The target was a helix-turn-helix transcriptional regulator from Bacteroidota.

Target sequence: MKNKSNTISLDTMIDKHIGKKGTLKRETFEYELSIDLLGQAIREARQQKNLTQEELGEMVGVQKSQISKIENSVKNARIETILKVFSALGAKINFSIEINNRRLAI

Starting binder sequence: SFEELAKKALESIEKTFKELFEPVGKLSKNSPEKEVAKVYRKIAAKLAKIEEKIKNFPKEAEKLREEILEFYEKQKKLLPEEFEKRLSQ

Here is the predicted structure of the unmutated complex.
């Protein structure tokens, strides 16, 4: 009989099935989540401007199918293409790079 | 109005959770680890977006924000239960 005080949170399920923070599997999961979030942000920005995937592709110089793939995952997209997509959507990407606990902003 | 904004937020949250339950419902104990991770990533991404919208809800309507948060937390609690059910089968 399960005790209500032991109700599993979503974070606990991720720890159980993926891995705890700091492990290789968990860091890979967090990286891939960041990639998914970037694609989702592109889709939402495009929709907010009332653009179709074809229209955005024309603005960037890529096919509709490539926009669709990027919105589902930016994993294999060239960073140049990602930057062009955000530029076409009126967004600006800033990079924050940390090396030896020193931050470099681009 | 704040009331209309809150109504749209609740509808968006409800719709999002309905969409998330579909891929969770397809999981089983035999599902590949990569497939399970993909479902978790989709959920985490959607939840992060909802939480950002709740955080940015107008401060002038704090009671409405608390109601939205309560509804969200209730919906969020259901996902781990469904995961446990599906992955133990």
């Amino acid at each position: 009989m399960k005790n209500k005080s032991n109700t599993i949170s979503l974070d606990t399920m991720i720890d159980k099935h993926i891995g705890k923070k700091g492990t290789l599997k968990r860091e890979t999961f967090e990286y891939e989540l960041s990639i998914d979030l970037l694609g989702q942000a592109i889709r939402e920005a495009r929709q907010q401007k009332n653009l179709t995937q074809e229209e955005l592709g024309e603005m960037v110089g890529v096919q509709k199918s490539q926009i669709s793939k990027i919105e589902n995952s930016v994993k294999n997209a060239r960073i140049e293409t990602i930057l062009k997509v955000f530029s076409a959507l009126g967004a600006k990407i800033n990079f924050s790079i940390e090396i030896n606990n020193r931050r470099l902003a681009i | 109005s704040f009331e209309e904004l809150a109504k749209k937020a609740l509808e968006s949250i409800e719709k999002t959770f309905k969409e998330l339950f579909e891929p969770v419902g397809k999981l089983s104990k035999n599902s590949p680890e990569k497939e399970v991770a993909k479902v978790y990533r989709k959920i985490a991404a959607k939840l992060a977006k909802i939480e950002e919208k709740i955080k940015n809800f107008p401060k002038e309507a704090e009671k409405l924000r608390e109601e939205i948060l309560e509804f969200y937390e209730k919906q969020k609690k259901l996902l781990p239960e469904e995961f446990e059910k599906r992955l133990s089968q």

All structures and effects on binding described here were computed rather than measured, and may be mistaken.

The first candidate changed glutamate 84 to aspartate in the binder's third helix, and predicted affinity stayed about the same. The mutation shortened the side chain while preserving its negative charge. Neither this candidate nor the starting design could be placed reliably on the target, so their contacts could not be compared, and the starting design was kept.

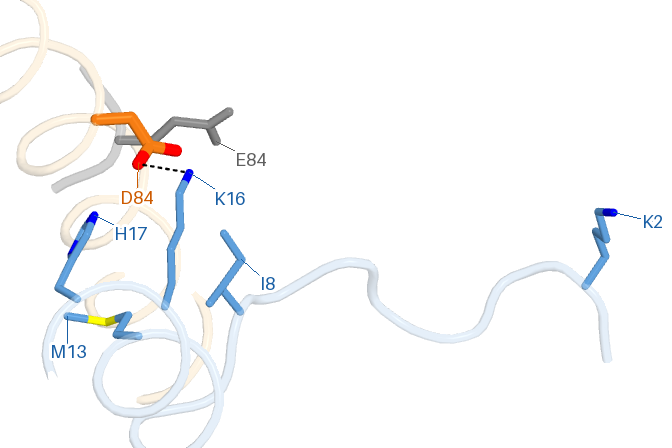
Glutamate 84 to aspartate, with the old side chain in gray, the new one in orange, and target residues including Met13, Lys16 and His17 in blue. Only one of the repeated predictions is pictured each time, with dashes for its possible hydrogen bonds; the discussion ignores those that don't recur across predictions.

Mutating phenylalanine 83 to asparagine, in the same helix, was predicted to diminish binding. A large aromatic group gave way to a small polar one less suited to helices. Either property might have mattered, but the binding mode remained uncertain.

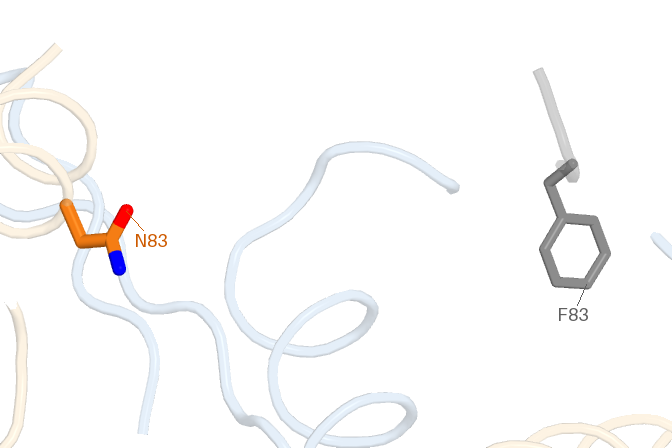
Phenylalanine 83 to asparagine, with the old binder laid onto the new pose and no target residue near enough to draw.

In the binder's second helix, arginine 41 to valine gave lower predicted affinity. The mutation removed a positive charge and much of the side chain's reach, although no dependable pose was available to link that loss to a particular partner.

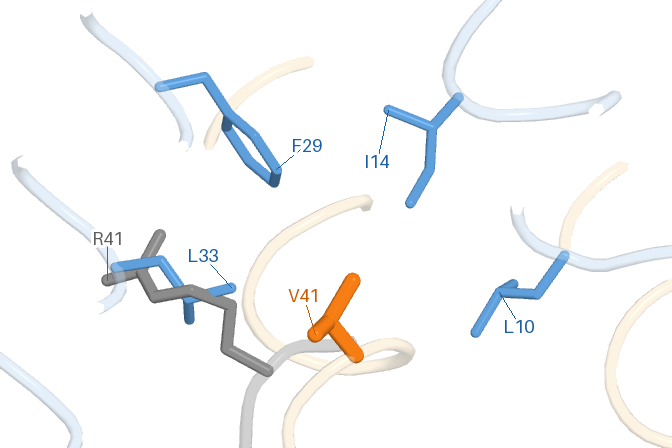
Arginine 41 to valine, with the old binder superposed on the new pose, beside target Leu10, Ile14, Phe29 and Leu33.

Alanine 45 to serine, one turn further along, left predicted binding essentially unchanged. Adding a hydroxyl group to this small side chain did not settle how the binder sat on the target, and the mutation was not retained.

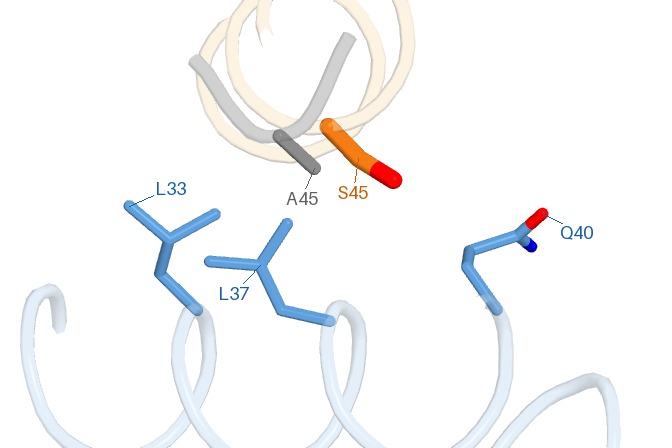
Alanine 45 to serine, shown with target Leu33, Leu37 and Gln40.

The modelled interface deteriorated with arginine 41 to lysine. Since lysine is also positive, charge alone seemed insufficient here. Arginine's longer reach or its broad guanidinium group may have counted, but the poses were too uncertain to tell.

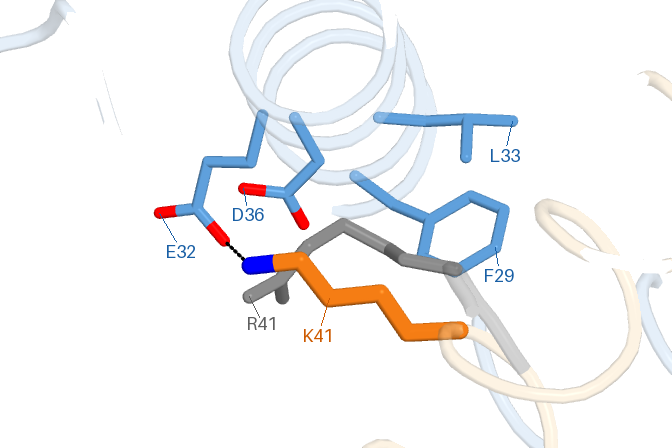
Arginine 41 to lysine, shown with target Phe29, Glu32, Leu33 and Asp36.

Predicted affinity was lower when glutamate 33 was changed to asparagine, near the beginning of the binder's second helix. The side chain became both shorter and neutral, and there were no trustworthy contacts to distinguish the two effects.

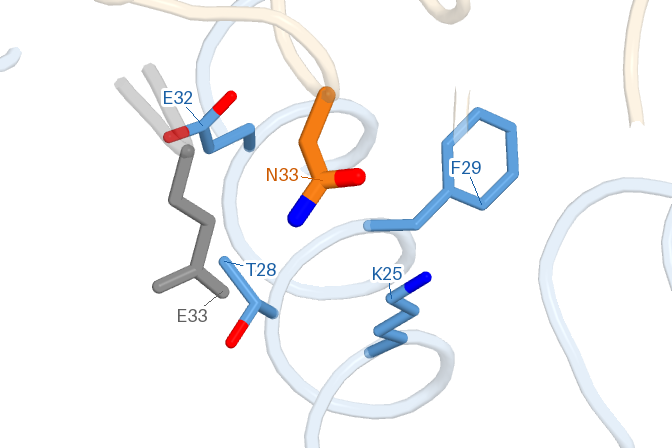
Glutamate 33 to asparagine, with the old binder laid onto the new pose, near target Lys25, Thr28, Phe29 and Glu32.

Proline 80 to lysine, in the binder's third helix, was predicted to diminish binding. A compact, nonpolar ring was replaced by a flexible, charged chain. With the binder's placement still unresolved, the models offered no structural explanation.

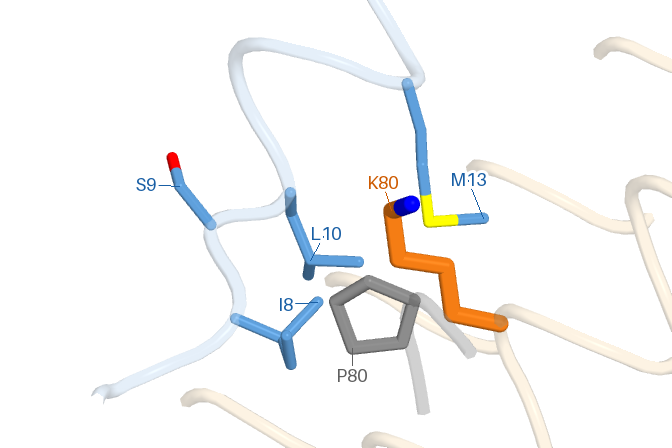
Proline 80 to lysine, beside target Ile8, Ser9, Leu10 and Met13.

With tyrosine 40 changed to arginine in the binder's second helix, the modelled interface deteriorated. Trading an aromatic ring for a positive charge may have cost useful hydrophobic surface, though neither design docked convincingly. The starting sequence remained the best design so far.

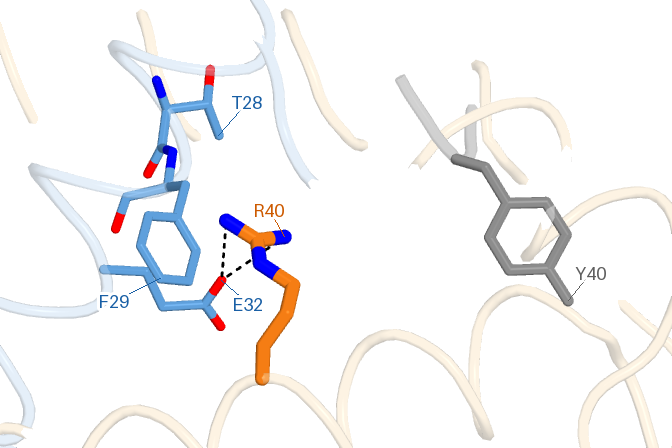
Tyrosine 40 to arginine, with the old binder superposed on the new pose, near target Thr28, Phe29 and Glu32.

Alanine 45 to leucine, in the second helix, was predicted to boost binding. The binder now adopted a well-defined pose, in which Leu45 lay against target Leu33, Asp36, Leu37 and Gln40. The larger hydrophobic side chain probably reached the two target leucines in a way that neither alanine nor serine could, burying nonpolar surface on both partners. This candidate became the best design so far.

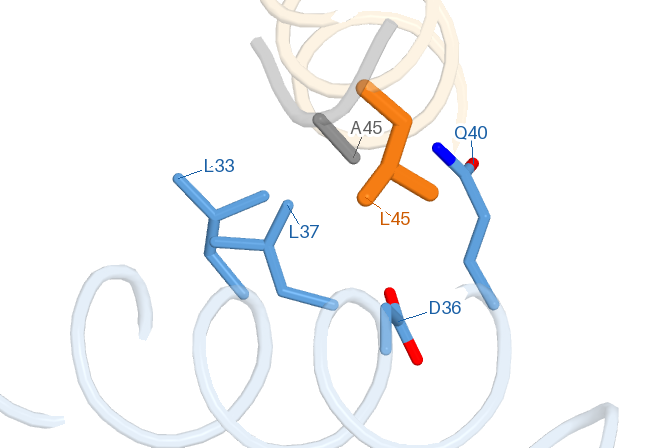
Alanine 45 to leucine, shown with target Leu33, Asp36, Leu37 and Gln40.

Tyrosine 40 to arginine was then tried in the binder carrying Leu45, and predicted affinity was far lower. Tyr40 had nestled among target Met13, Ile14, Ile18 and Phe29 while forming a hydrogen bond to the backbone of Met13. With arginine, the defined pose was lost. The likely cause was the cost of burying a charge in so hydrophobic a patch.

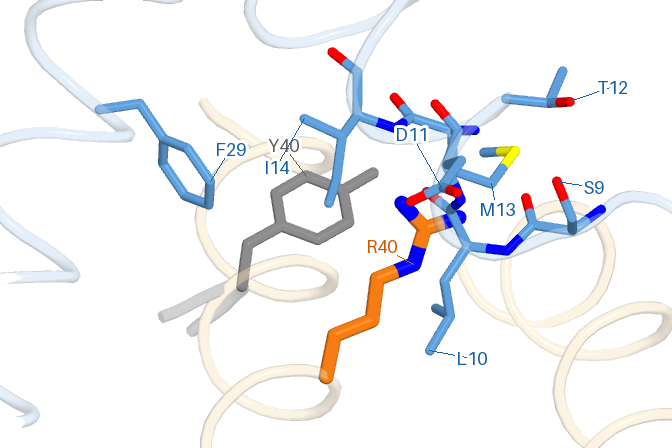
Tyrosine 40 to arginine, with the candidate laid onto the earlier pose, among target residues including Leu10, Met13, Ile14 and Phe29.

Shortening the binder's glutamate 33 to aspartate was predicted to diminish binding. Glu33 had rested against target Lys25 and formed a salt bridge with it, whereas the aspartate candidate could not be positioned reliably. Because the charge was preserved, the result suggested that glutamate's length mattered, which would also fit the earlier result with asparagine.

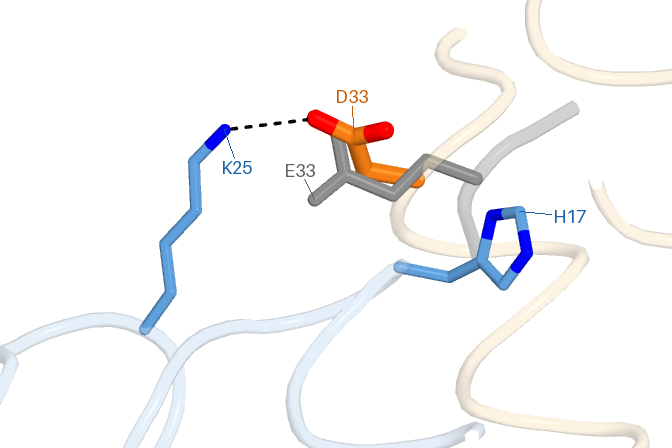
Glutamate 33 to aspartate, shown with target His17 and Lys25.

The modelled interface deteriorated sharply on mutation of the binder's arginine 41 to asparagine. Arg41 had lain along target Phe29, Glu32 and Leu33, making salt bridges with Glu32 and Asp36. A short, neutral amide could supply neither the charge nor the reach, which plausibly explained why this candidate had no settled binding mode.

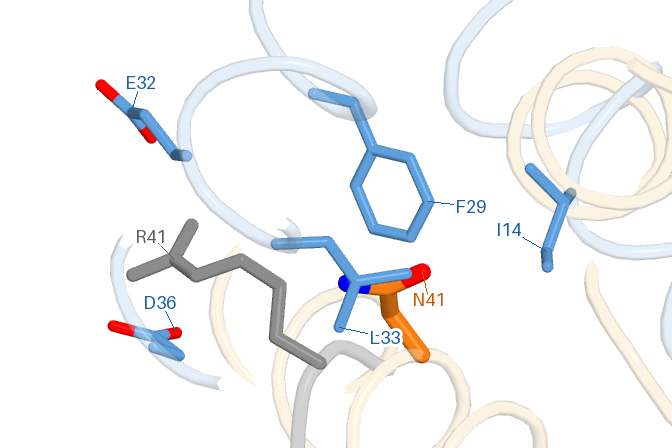
Arginine 41 to asparagine, with the candidate superposed on the earlier pose, near target Phe29, Glu32, Leu33 and Asp36.

Predicted affinity was higher with proline 80 to leucine in the third helix. Pro80 had contacted target Ile8, Ser9 and Leu10, where a loop leads into a helix, and Leu80 kept those contacts while extending to Met13. This largely nonpolar surface seemed to suit leucine better than proline or the lysine tried earlier. Elsewhere, binder Tyr40 gained a hydrogen bond to target His17 and binder Ile43 met target Leu10, while binder Lys77 and Glu84 lost their packing against target Thr7 and Met13, respectively. Leu80 was carried forward with Leu45.

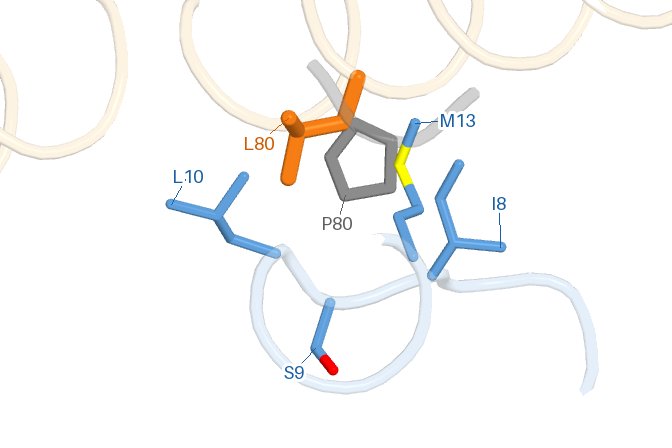
Proline 80 to leucine, beside target Ile8, Ser9, Leu10 and Met13.

The next candidate combined alanine 37 to lysine in the second helix with glutamate 84 to histidine in the third, and was predicted to diminish binding greatly. Ala37 had only grazed target Ile18 and Phe29, and Glu84 had formed a salt bridge with target Lys16. No reliable pose survived the mutations. Lysine may have crowded a hydrophobic patch, and histidine lacked the negative charge for the bridge, but their separate contributions were unknown.

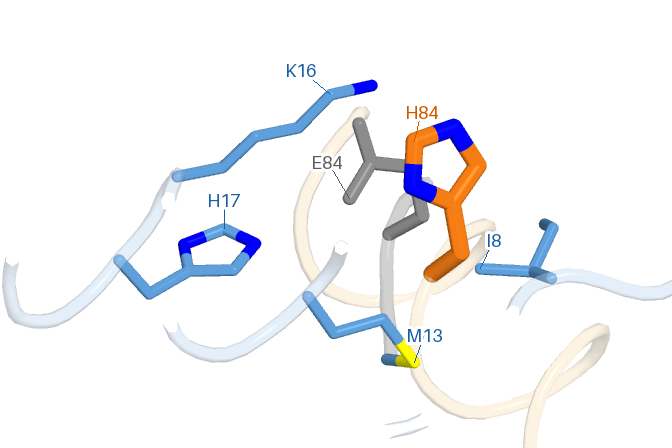
Glutamate 84 to histidine, shown with target Ile8, Met13, Lys16 and His17.

The modelled interface improved with tyrosine 40 to leucine in the second helix. Leu40 retained contact with target Ile14, Ile18 and Phe29, but gave up tyrosine's packing against Leu10, Met13 and His17, along with its hydrogen bonds to His17 and the Met13 backbone. In the binder's third helix, Phe83 now leaned on target His17, and Glu84 hydrogen-bonded to that histidine and touched target Met13, which Leu80 no longer reached. Leucine may have preserved the hydrophobic character that arginine lacked while leaving room for the third helix to engage. It joined the best design so far.

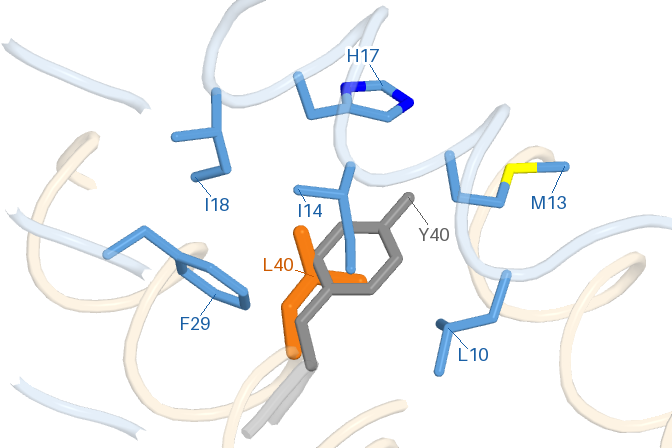
Tyrosine 40 to leucine, among target Leu10, Met13, Ile14, His17, Ile18 and Phe29.

Leucine 69 to glutamate, in the binder's third helix, made no appreciable difference to predicted affinity. Neither side chain had a persistent contact with the target, which probably explained why so large a chemical change was tolerated. Leu69 was kept.

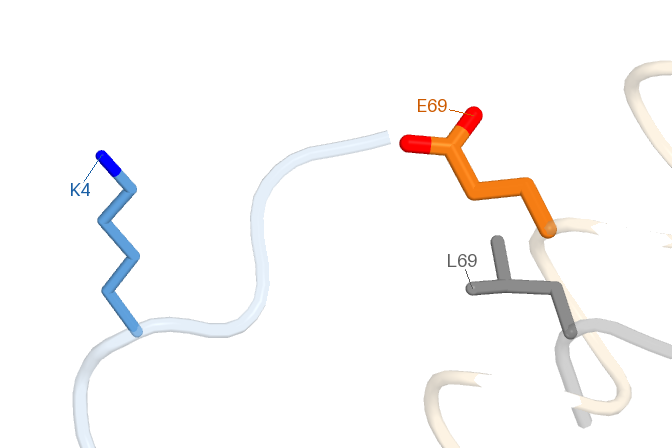
Leucine 69 to glutamate, shown with target Lys4.

Glutamate 81 to tryptophan and leucine 87 to alanine, made together in the third helix, left the modelled interface about as good as before. Trp81 contacted target Ile8 as Glu81 had, while Ala87 merely brushed target His17, against which Leu87 had packed. Binder Ser88 gained a hydrogen bond to target Lys16. The effects may have been small or may have cancelled, and neither mutation was carried forward.

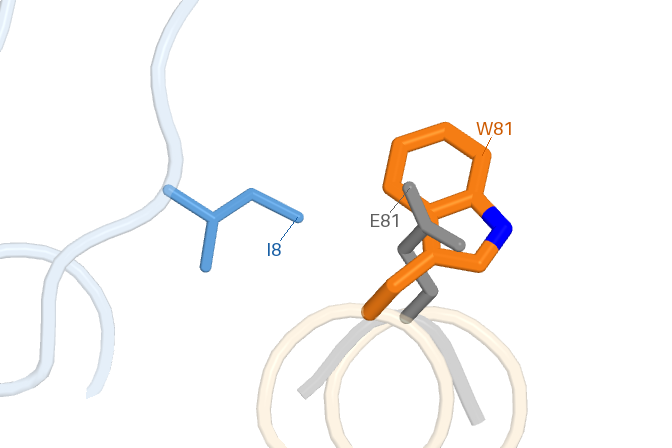
Glutamate 81 to tryptophan, beside target Ile8.

Pairing leucine 45 to valine with lysine 49 to phenylalanine, both in the second helix, was predicted to boost binding. In the best design so far, Leu45 had packed only against target Leu37, whereas Val45 met Asp36, Leu37 and Gln40. Phe49 gave up the salt bridge from Lys49 to target Glu44 and spread across Leu37, Gln40, Ala41 and Glu44, while binder Lys53 took over the pairing with Glu44. Binder Lys46 gained a hydrogen bond to target Gln40 but approached the like charge of Arg43, and binder Ile43 lost contact with target Leu10. Broader nonpolar coverage of the target helix was a plausible source of the gain, although neither mutation could be credited alone. Both were retained.

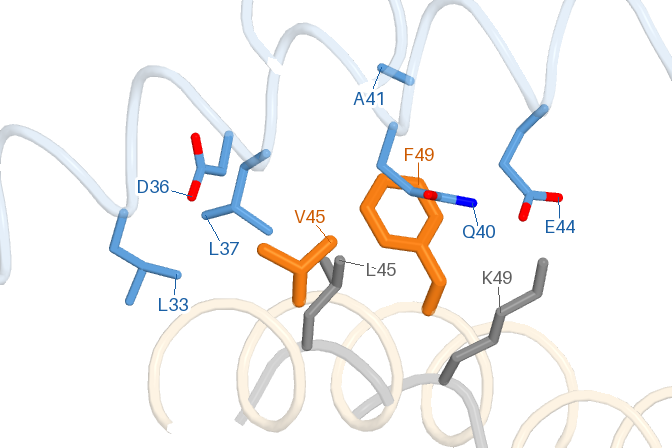
Leucine 45 to valine and lysine 49 to phenylalanine, with target Leu33, Asp36, Leu37, Gln40, Ala41 and Glu44.

When the binder's arginine 41 was mutated to tryptophan, predicted affinity was far lower. Trp41 packed against target Phe29, Glu32, Leu33 and Asp36 and hydrogen-bonded to the Glu32 backbone, but the salt bridges to Glu32 and Asp36 were gone. Nearby, binder Leu40 gained contact with target Met13, Val45 shifted from target Leu37 to Leu33, and Lys46 lost both its hydrogen bond to target Gln40 and its proximity to Arg43. Added packing apparently could not replace the charge pairing, and Arg41 stayed.

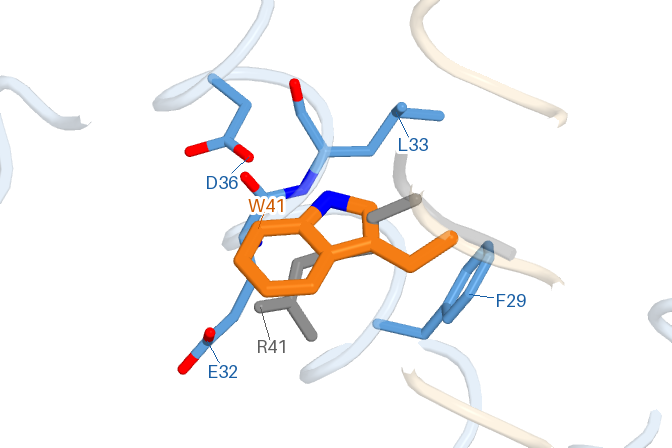
Arginine 41 to tryptophan, shown with target Phe29, Glu32, Leu33 and Asp36.

The best design overall differed from the start by tyrosine 40 to leucine, alanine 45 to valine, lysine 49 to phenylalanine and proline 80 to leucine. Its predicted affinity was far higher than that of the starting design, and its interface was modelled with confidence.

Final binder sequence: SFEELAKKALESIEKTFKELFEPVGKLSKNSPEKEVAKVLRKIAVKLAFIEEKIKNFPKEAEKLREEILEFYEKQKKLLLEEFEKRLSQ

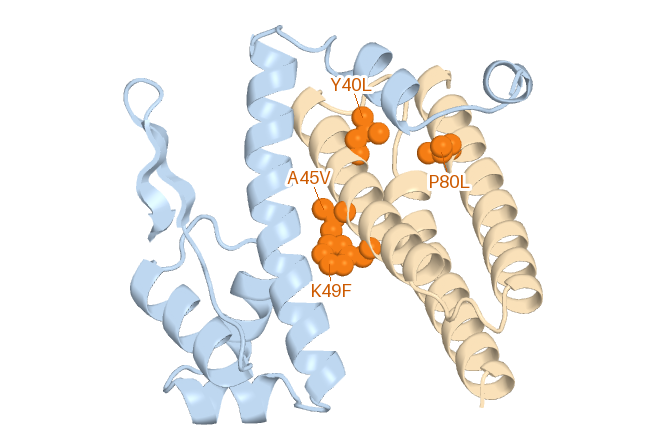
The whole final complex, with the target in pale blue, the binder in pale orange and the side chains that differ from the start as orange spheres.

Taken together, the predictions favored a binder that presented hydrophobic side chains from its second and third helices, with well-placed charges alongside. On the second helix, they favored leucine at position 40 against target Ile18 and Phe29, and a branched nonpolar residue at 45 against target Leu37, best as valine accompanied by phenylalanine at 49. Binder Ala44 lay against target Leu33. Position 41 called for arginine, bridging target Glu32 and Asp36, and position 33 for glutamate, reaching target Lys25, while binder Lys53 paired with target Glu44.

On the third helix, the predictions favored leucine at 80 against target Ile8, Leu10 and Met13. Binder Phe83 covered target Met13 and His17, Glu84 paired with target Lys16, and the more tolerant positions 81 and 87 touched target Ile8 and His17. The changes to avoid were replacing Arg41, even with lysine, shortening Glu33, exchanging Phe83 for a small polar residue, putting a positive charge at 40 or 80, and combining lysine at 37 with histidine at 84.